# Side-chain swaps in a minibinder against GldH

The target was the bacterial gliding motility lipoprotein GldH: MVNNLFRILIFLIIMISCNEKKLIDKFKDFDQRGWISNTPSIFNFSTKDLDYITNVSLRIKYDIEYPYQNLYYNFNILDSIDTIVKKELNEMILFDEINGKPLGSGISKTFILDEKIIENLTLKKNSSFSIHIYQKMREKNLIGIKSIGVLVKKN

The starting design was a 69-residue minibinder: MNEELEKMDDIPKEIKVEFLQKLREAKKKAKSEEELYYMARIIADEYAKEGYENLQKRAFKILERVIEE

This is the structural model for those sequences.
Amino acid sequence: MVNNLFRILIFLIIMISCNEKKLIDKFKDFDQRGWISNTPSIFNFSTKDLDYITNVSLRIKYDIEYPYQNLYYNFNILDSIDTIVKKELNEMILFDEINGKPLGSGISKTFILDEKIIENLTLKKNSSFSIHIYQKMREKNLIGIKSIGVLVKKN
Amino acid sequence: MNEELEKMDDIPKEIKVEFLQKLREAKKKAKSEEELYYMARIIADEYAKEGYENLQKRAFKILERVIEE
């Protein structure tokens, strides 16, 4: 009885430790209309009583039938005052240009690709942030991107 | 003729026929459905580079009909 309670407490401590490094780890799904141009995907998160040095990753879940080899996107991070990161007209390569294979990992017809897009970003303590991501593929309704996600994690 | 291709008024008939023939050749060569999708993507990308971006957009719907033949 005591050993089981002790094991539960250790497991909980381990889980809390692992999660302390991630400020946000979320996906947002697109419905049947696809990813609408000029409508950002928005991810909100905050810091606690410590400054953080972080890495930021963009995560894409996409369909084998996505028509393009790449994805052009804008990636902005705002705090309460300013835009602190402004990355425009970036490109993520989703399929190999020579052999047509997806560069993401997956089974069957859906793949996930993660790319670290910002390294060593300092985020001030006690602050709120908003990540805004736009597709820039010249499609009003971009079909074939199932989800977009962000991971912000402490170094 | 392939229903998806016939709807594409902005593509010359000779290009439609050529594209369809390349997909059929890929179907004969492909050793799996996955390989067929990879080959079809390369074909579609080549035509998009020549200005036929609408073929790229609809390539997999067109391929679906080729698979059903």

Every complex described here was modelled, so structures and binding outcomes alike are predictions rather than measurements.

Step 1. The first swap was Y37K, in helix 3 of the starting design, which served as the template. The binder's Tyr37 had rested against the target's Ile64 and Glu65 and hydrogen-bonded to Glu65 and Lys109. Bottom line on Y37K: much poorer predicted binding. No reliable pose emerged, perhaps because a flexible lysine could not replace the ring's broad surface.

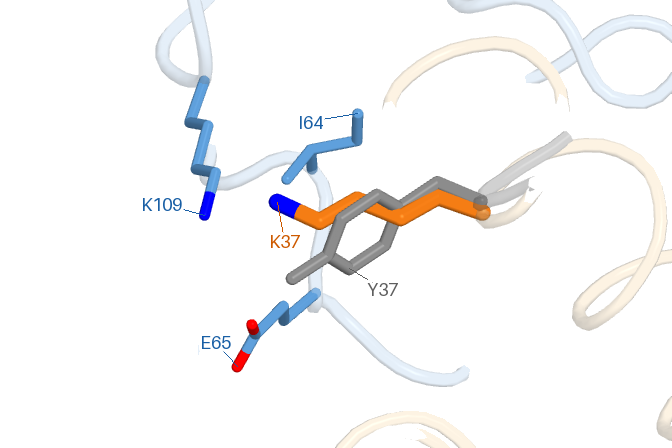
Y37K, laid onto the earlier design's pose near the target's Ile64, Glu65 and Lys109, with the old side chain gray, the new one orange and target residues blue. These views use one predicted model apiece and draw its polar contacts as dashes; a bond that most other predictions lack is treated as absent in the text.

Step 2. Y37F removed that tyrosine's hydroxyl, while F60N replaced a helix 4 ring that lay against the target's Glu65. Against the template, this variant lost heavily on predicted affinity. Its placement was uncertain, and either the missing hydroxyl or the missing ring could have been responsible.

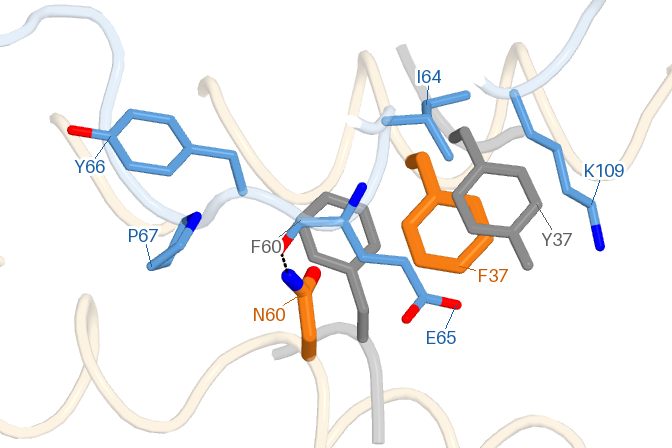
Y37F and F60N, with the target's Ile64, Glu65, Tyr66, Pro67 and Lys109.

Step 3. Q56E altered a helix 4 glutamine that leaned on the target's Tyr68. The variant was expected to lose much of its affinity. It found no dependable pose. Glutamate has nearly the shape of glutamine, so the likely problem was a negative charge beside the aromatic ring.

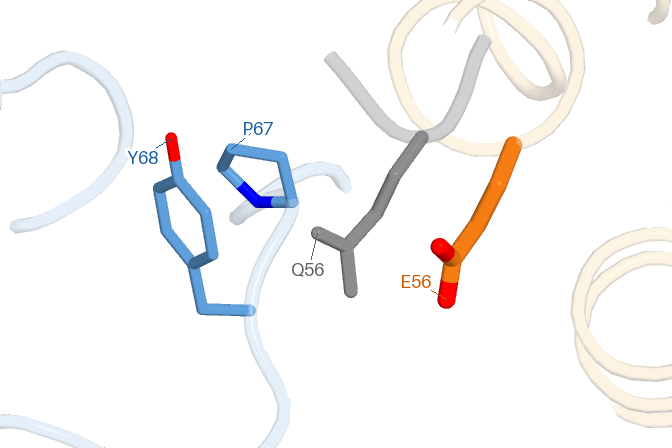
Q56E, with the target's Pro67 and Tyr68.

Step 4. R41D and I42D changed neighbors in helix 3. Arg41 had hydrogen-bonded to the target's backbone at Ile64, Tyr66 and Tyr68 and touched Phe95 and Gly100, while Ile42 had covered the target's Ile98, Asn99 and Gly100. The binder bearing both was predicted to stick far worse than the template. No convincing complex formed. Short, acidic aspartates presumably supplied neither arginine's hydrogen-bond donors nor isoleucine's nonpolar surface.

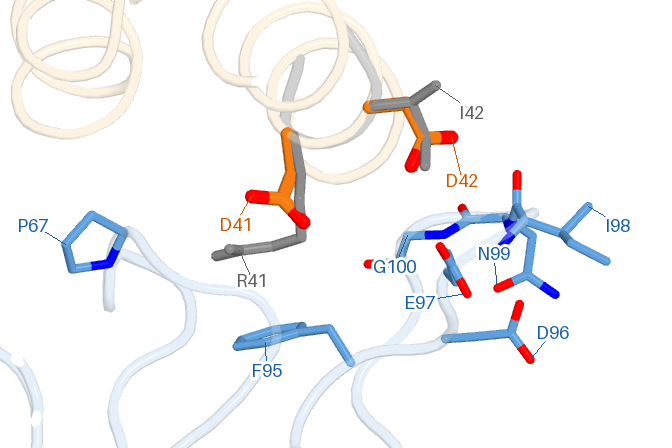
R41D and I42D, laid onto the earlier design's pose near the target's Pro67 and the stretch from Phe95 to Gly100.

Step 5. V17K changed a helix 2 valine with no lasting target contact, and D45I a helix 3 aspartate that grazed the target's Pro67 and Gln69. The pair left the binder's modelled hold tighter, and the variant became the template. Lys17 stayed clear of the target, while Ile45 brushed its Gln69 and Glu97. The binder's Arg41 lost its bond to the Tyr68 backbone, and Ile42 left Gly100. Removing an acid near the target's Glu97 may have helped, though neither swap was tried alone.

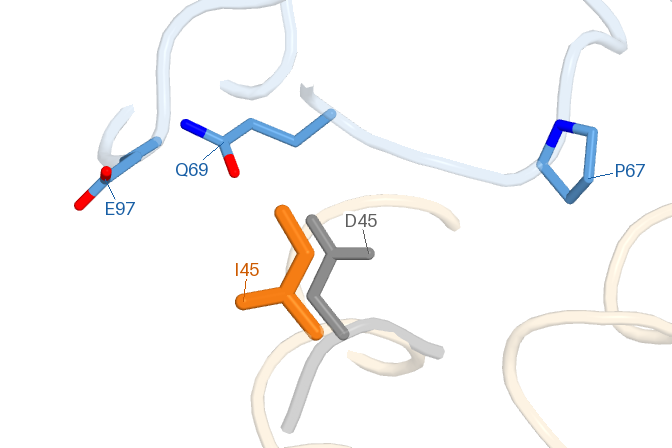
D45I, with the target's Pro67, Gln69 and Glu97.

Step 6. Y38L replaced a helix 3 tyrosine lying across the target's Gly100, Lys101 and Pro102. Bottom line on Y38L: a steep drop in predicted binding. The variant had no trustworthy pose. Flat rings sit well on glycine and proline, and branched leucine probably matched that surface poorly.

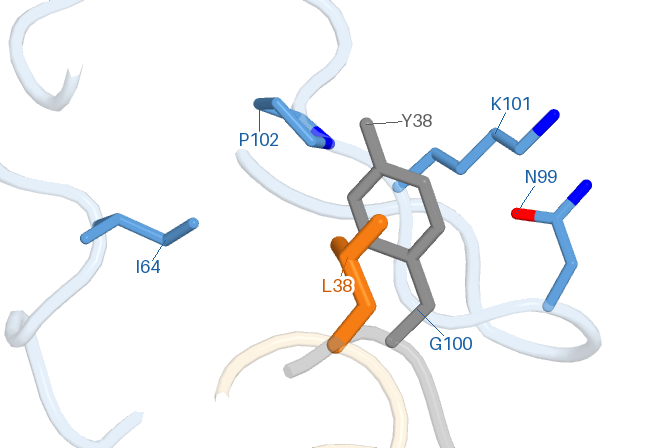
Y38L, with the target's Ile64, Asn99, Gly100, Lys101 and Pro102.

Step 7. E50Q in helix 3 and A59H in helix 4 changed residues that had no persistent contact with the target. Against the template, this variant won on predicted affinity and took its place. Gln50 remained out of contact, but His59 reached the target's Pro67. The binder's Arg41 gained a bond to the Pro67 backbone and Phe60 met Ile64, while Tyr37 let go of Glu65. The new ring against proline was a plausible cause, although the charge removed by E50Q could also have mattered.

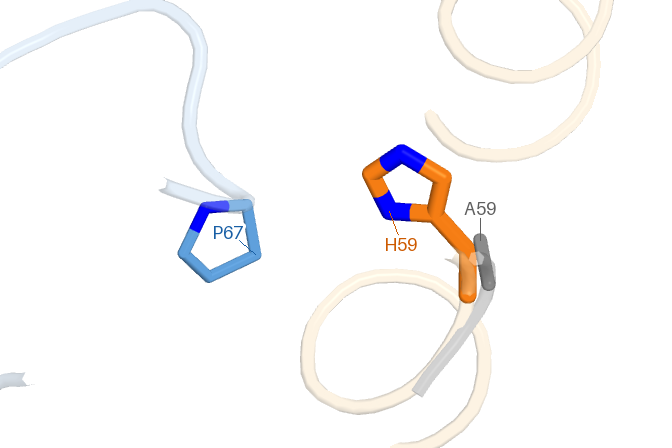
A59H, with the target's Pro67.

Step 8. Y38H changed the tyrosine on the target's Gly100 to Pro102 stretch, and Q56N shortened the glutamine against its Tyr68. The variant was expected to give up a great deal of affinity. Its position on the target was unresolved. Both replacements were smaller and may have fallen short of their partners, but their effects could not be separated.

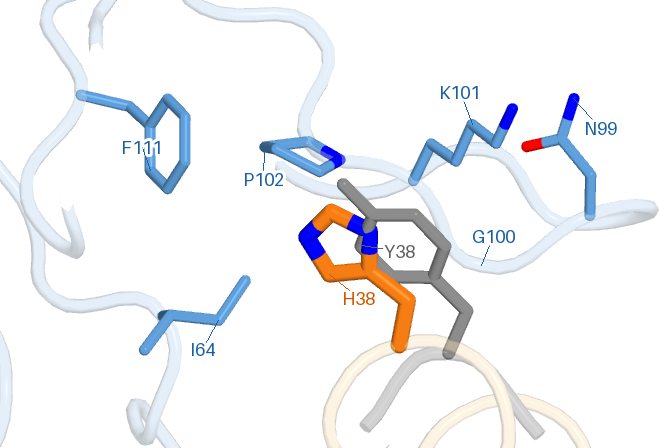
Y38H, with the target's Ile64, Asn99 to Pro102, and Phe111.

Step 9. E34V replaced a helix 3 glutamate that skimmed the target's Ser108. R41L replaced the arginine then bonded to the target's backbone at Ile64, Tyr66 and Pro67 and resting on Phe95 and Gly100. The binder bearing both was predicted to stick much less well than the template. Val34 made no steady contact, and Leu41 kept only Phe95. The binder's Ile42 regained Gly100, while Ile45 lost Glu97. A leucine side chain cannot donate hydrogen bonds, which probably explained much of the loss.

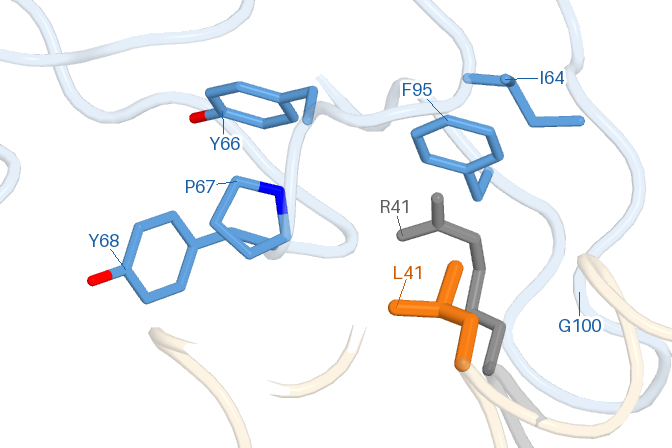
R41L, with the target's Ile64, Tyr66, Pro67, Tyr68, Phe95 and Gly100.

Step 10. Y37L replaced the tyrosine then touching the target's Ile64 and bonded to its Lys109, and R41I replaced the backbone-binding arginine. Together they left the modelled hold far looser. No credible pose was found, suggesting that nonpolar bulk could not stand in for the hydrogen bonds at one or both sites.

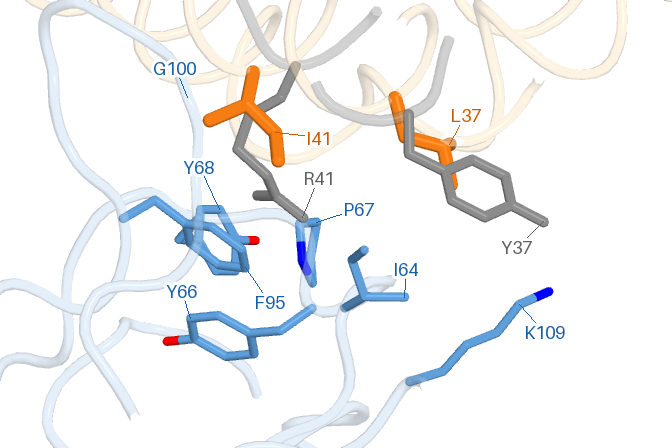
R41I and Y37L, with the target's Ile64, Tyr66 to Tyr68, Phe95, Gly100 and Lys109.

Step 11. F60K put lysine in place of the ring that covered the target's Ile64 and Glu65. Bottom line on F60K: sharply poorer predicted binding. The variant did not settle into a clear pose. Although lysine might have paired with Glu65, the ring's packing apparently mattered more.

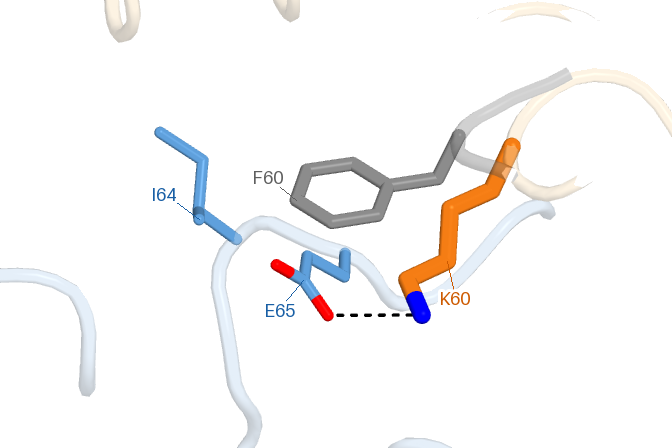
F60K, with the target's Ile64 and Glu65.

Step 12. I42V trimmed a methyl group from the isoleucine touching the target's Ile98 and Asn99. Against the template, the variant came out ahead on predicted affinity and was carried forward. Val42 touched only Asn99. The contacts did not explain the gain, though a smaller nonpolar side chain may have fitted the loop more easily.

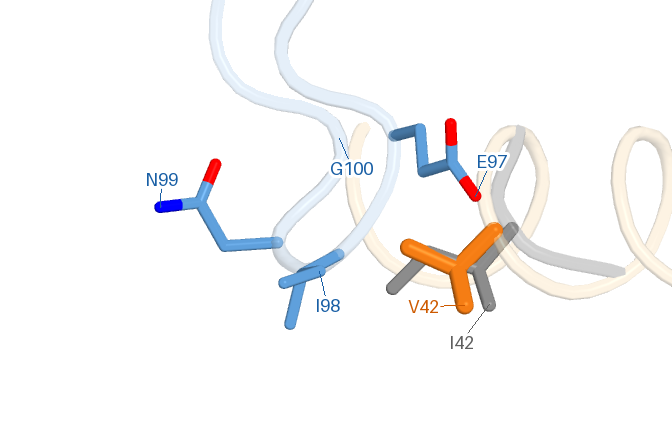
I42V, with the target's Glu97, Ile98, Asn99 and Gly100.

Step 13. K13E reversed a helix 2 charge that had no steady target contact, and Y37K again replaced the tyrosine against the target's Ile64 and Lys109. The variant was expected to lose affinity. Glu13 stayed out of contact, while Lys37 this time formed a salt bridge with the target's Glu65. The binder's Arg41 traded its backbone bond at Pro67 for one at Gly100, and Phe60 lost Ile64. As in step 1, lysine seemed an inadequate substitute for tyrosine, though K13E may have contributed.

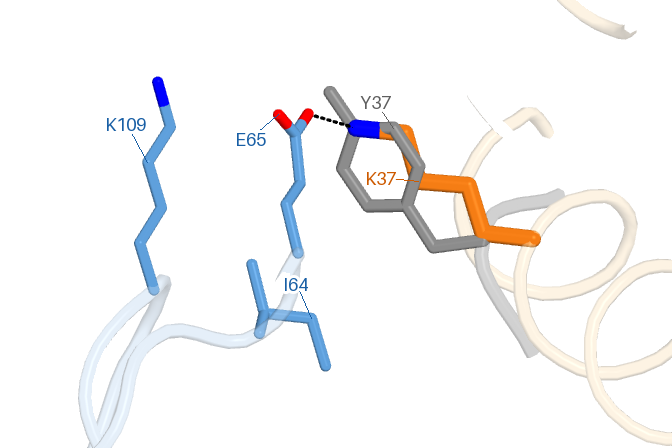
Y37K, with the target's Ile64, Glu65 and Lys109.

Step 14. E46K changed a helix 3 glutamate with no regular target contact, and H59M replaced the histidine on the target's Pro67. The binder bearing both was predicted to stick worse than the template. Neither new residue engaged the target. The binder's Tyr37 lost Lys109, and Arg41 again shifted a bond from Pro67 to Gly100. This fitted a useful role for the histidine ring without isolating it.

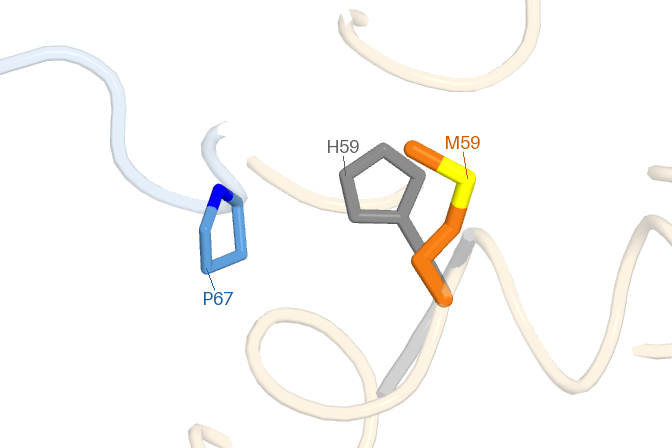
H59M, with the target's Pro67.

Step 15. E33N replaced a helix 3 glutamate that only just reached the target's Lys109. It left the modelled hold looser than the template's. Asn33 made no lasting contact, and the binder's Tyr37 lost its hydrogen bond to Lys109. The glutamate's charge may have kept that lysine within the tyrosine's reach.

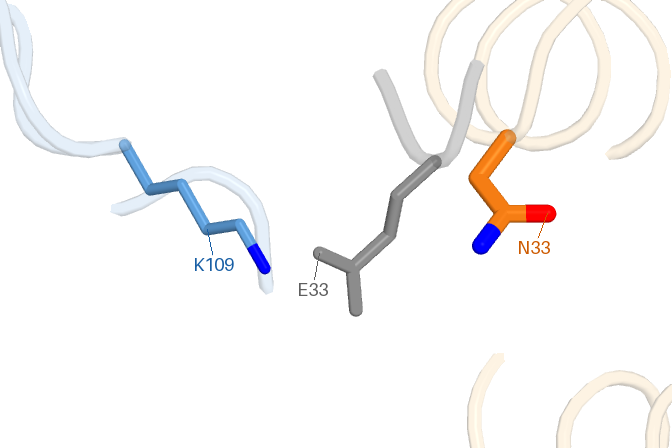
E33N, with the target's Lys109.

Step 16. V42M lengthened the side chain on the target's Asn99, and F60N removed the ring from its Ile64 and Glu65. Bottom line on the pair: much weaker predicted binding. Met42 spread over the target's Ile98, Asn99 and Gly100, and Asn60 hydrogen-bonded to the Glu65 backbone. The binder's Tyr37 moved from Lys109 to Glu65, and Arg41 from the Pro67 backbone to that of Gly100. Given step 11, losing Phe60 was a likely cause, although methionine may also have crowded the loop.

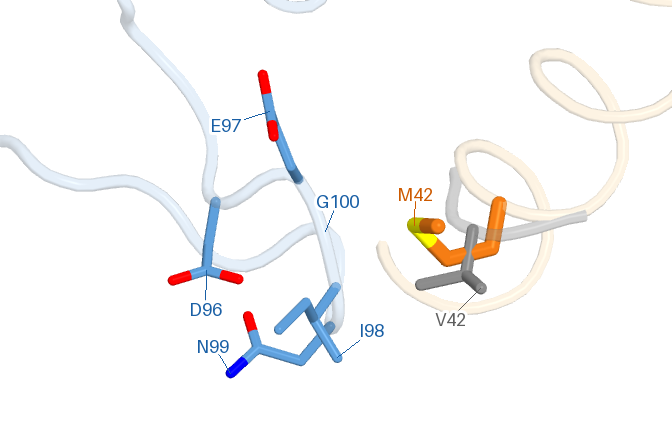
V42M, with the target's Asp96, Glu97, Ile98, Asn99 and Gly100.

Step 17. K57M replaced a helix 4 lysine that lay against the target's Tyr68 and formed a salt bridge with its Glu139. Against the template, the variant lost on predicted affinity. Met57 kept the Tyr68 contact but not Glu139, which pointed to the value of the positive charge.

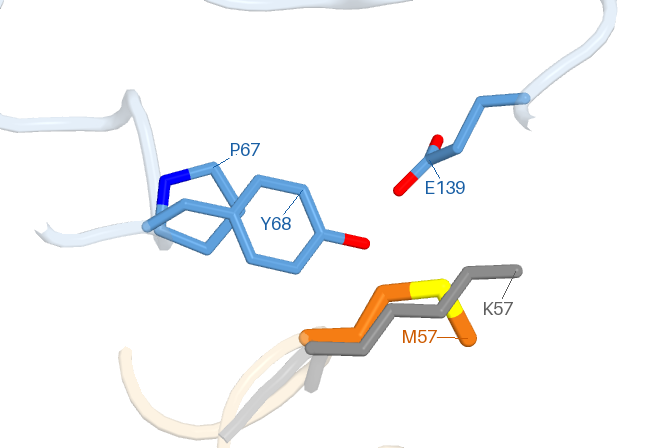
K57M, with the target's Pro67, Tyr68 and Glu139.

Step 18. Y47F took the hydroxyl from a helix 3 tyrosine with no consistent target contact. The variant was expected to keep roughly the template's affinity, and it was not adopted. Phe47 also stayed off the target, so the hydroxyl probably had little to do with binding.

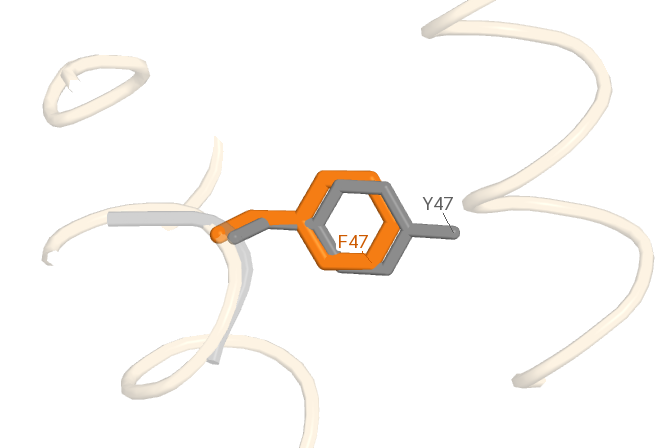
Y47F, with no target residue close enough to be drawn.

Step 19. D9P in a loop and R58N in helix 4 changed residues that made no sustained contact with the target. The binder bearing both was predicted to stick about as well as the template, which was retained. Neither new side chain engaged the target, a likely reason that so little changed.

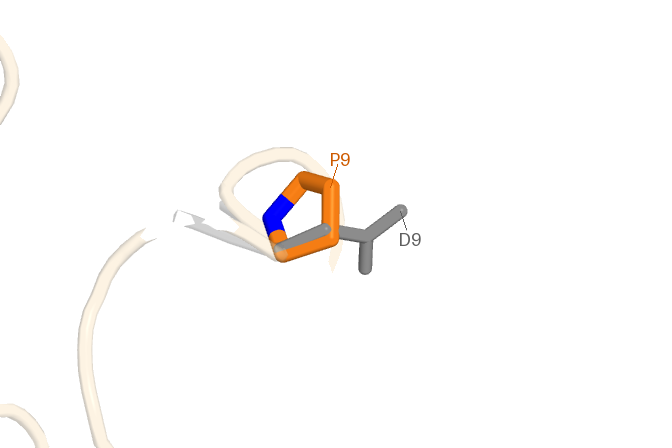
D9P, with no target residue close enough to be drawn.

The best design was the template from step 12, carrying V17K, I42V, D45I, E50Q and A59H. It had a confidently modelled interface and was predicted to bind far better than the starting design.

Its sequence was: MNEELEKMDDIPKEIKKEFLQKLREAKKKAKSEEELYYMARVIAIEYAKQGYENLQKRHFKILERVIEE

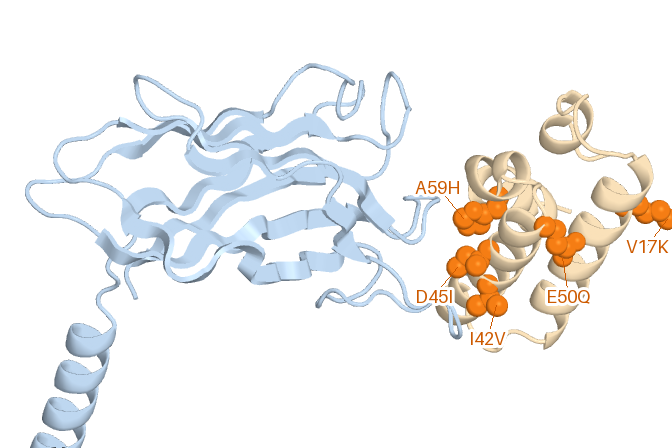
The whole final complex, with the target pale blue, the binder pale orange and the side chains that differ from the start as orange spheres.

The predictions favored a binder whose helices 3 and 4 met the target's loops with aromatic rings and well-placed polar groups. On helix 3, they favored Arg41 to bond with the target's backbone from Ile64 to Pro67, Tyr37 against its Ile64 and Lys109, and Tyr38 across Gly100 to Pro102. An acid at binder position 33 appeared to support the Lys109 contact, and a small nonpolar valine suited position 42, beside the target's Asn99. On helix 4, they favored Phe60 over the target's Ile64 and Glu65, neutral Gln56 on Tyr68, and a positive Lys57 paired with Glu139.

The binder's Ile45, by the target's Gln69 and Glu97, and His59, on its Pro67, also looked useful, though each arrived with another swap. In the final model, binder Lys49 formed a salt bridge with the target's Glu97, and binder Glu64 sat near the like charge of the target's Glu65, but neither position was varied.

The predictions argued against replacing Tyr37, Tyr38, Phe60 or Arg41, putting an acid at position 56, or removing the charges at 33 and 57. A new salt bridge or hydrogen bond did not rescue the predicted binding of variants that had given up an interface ring.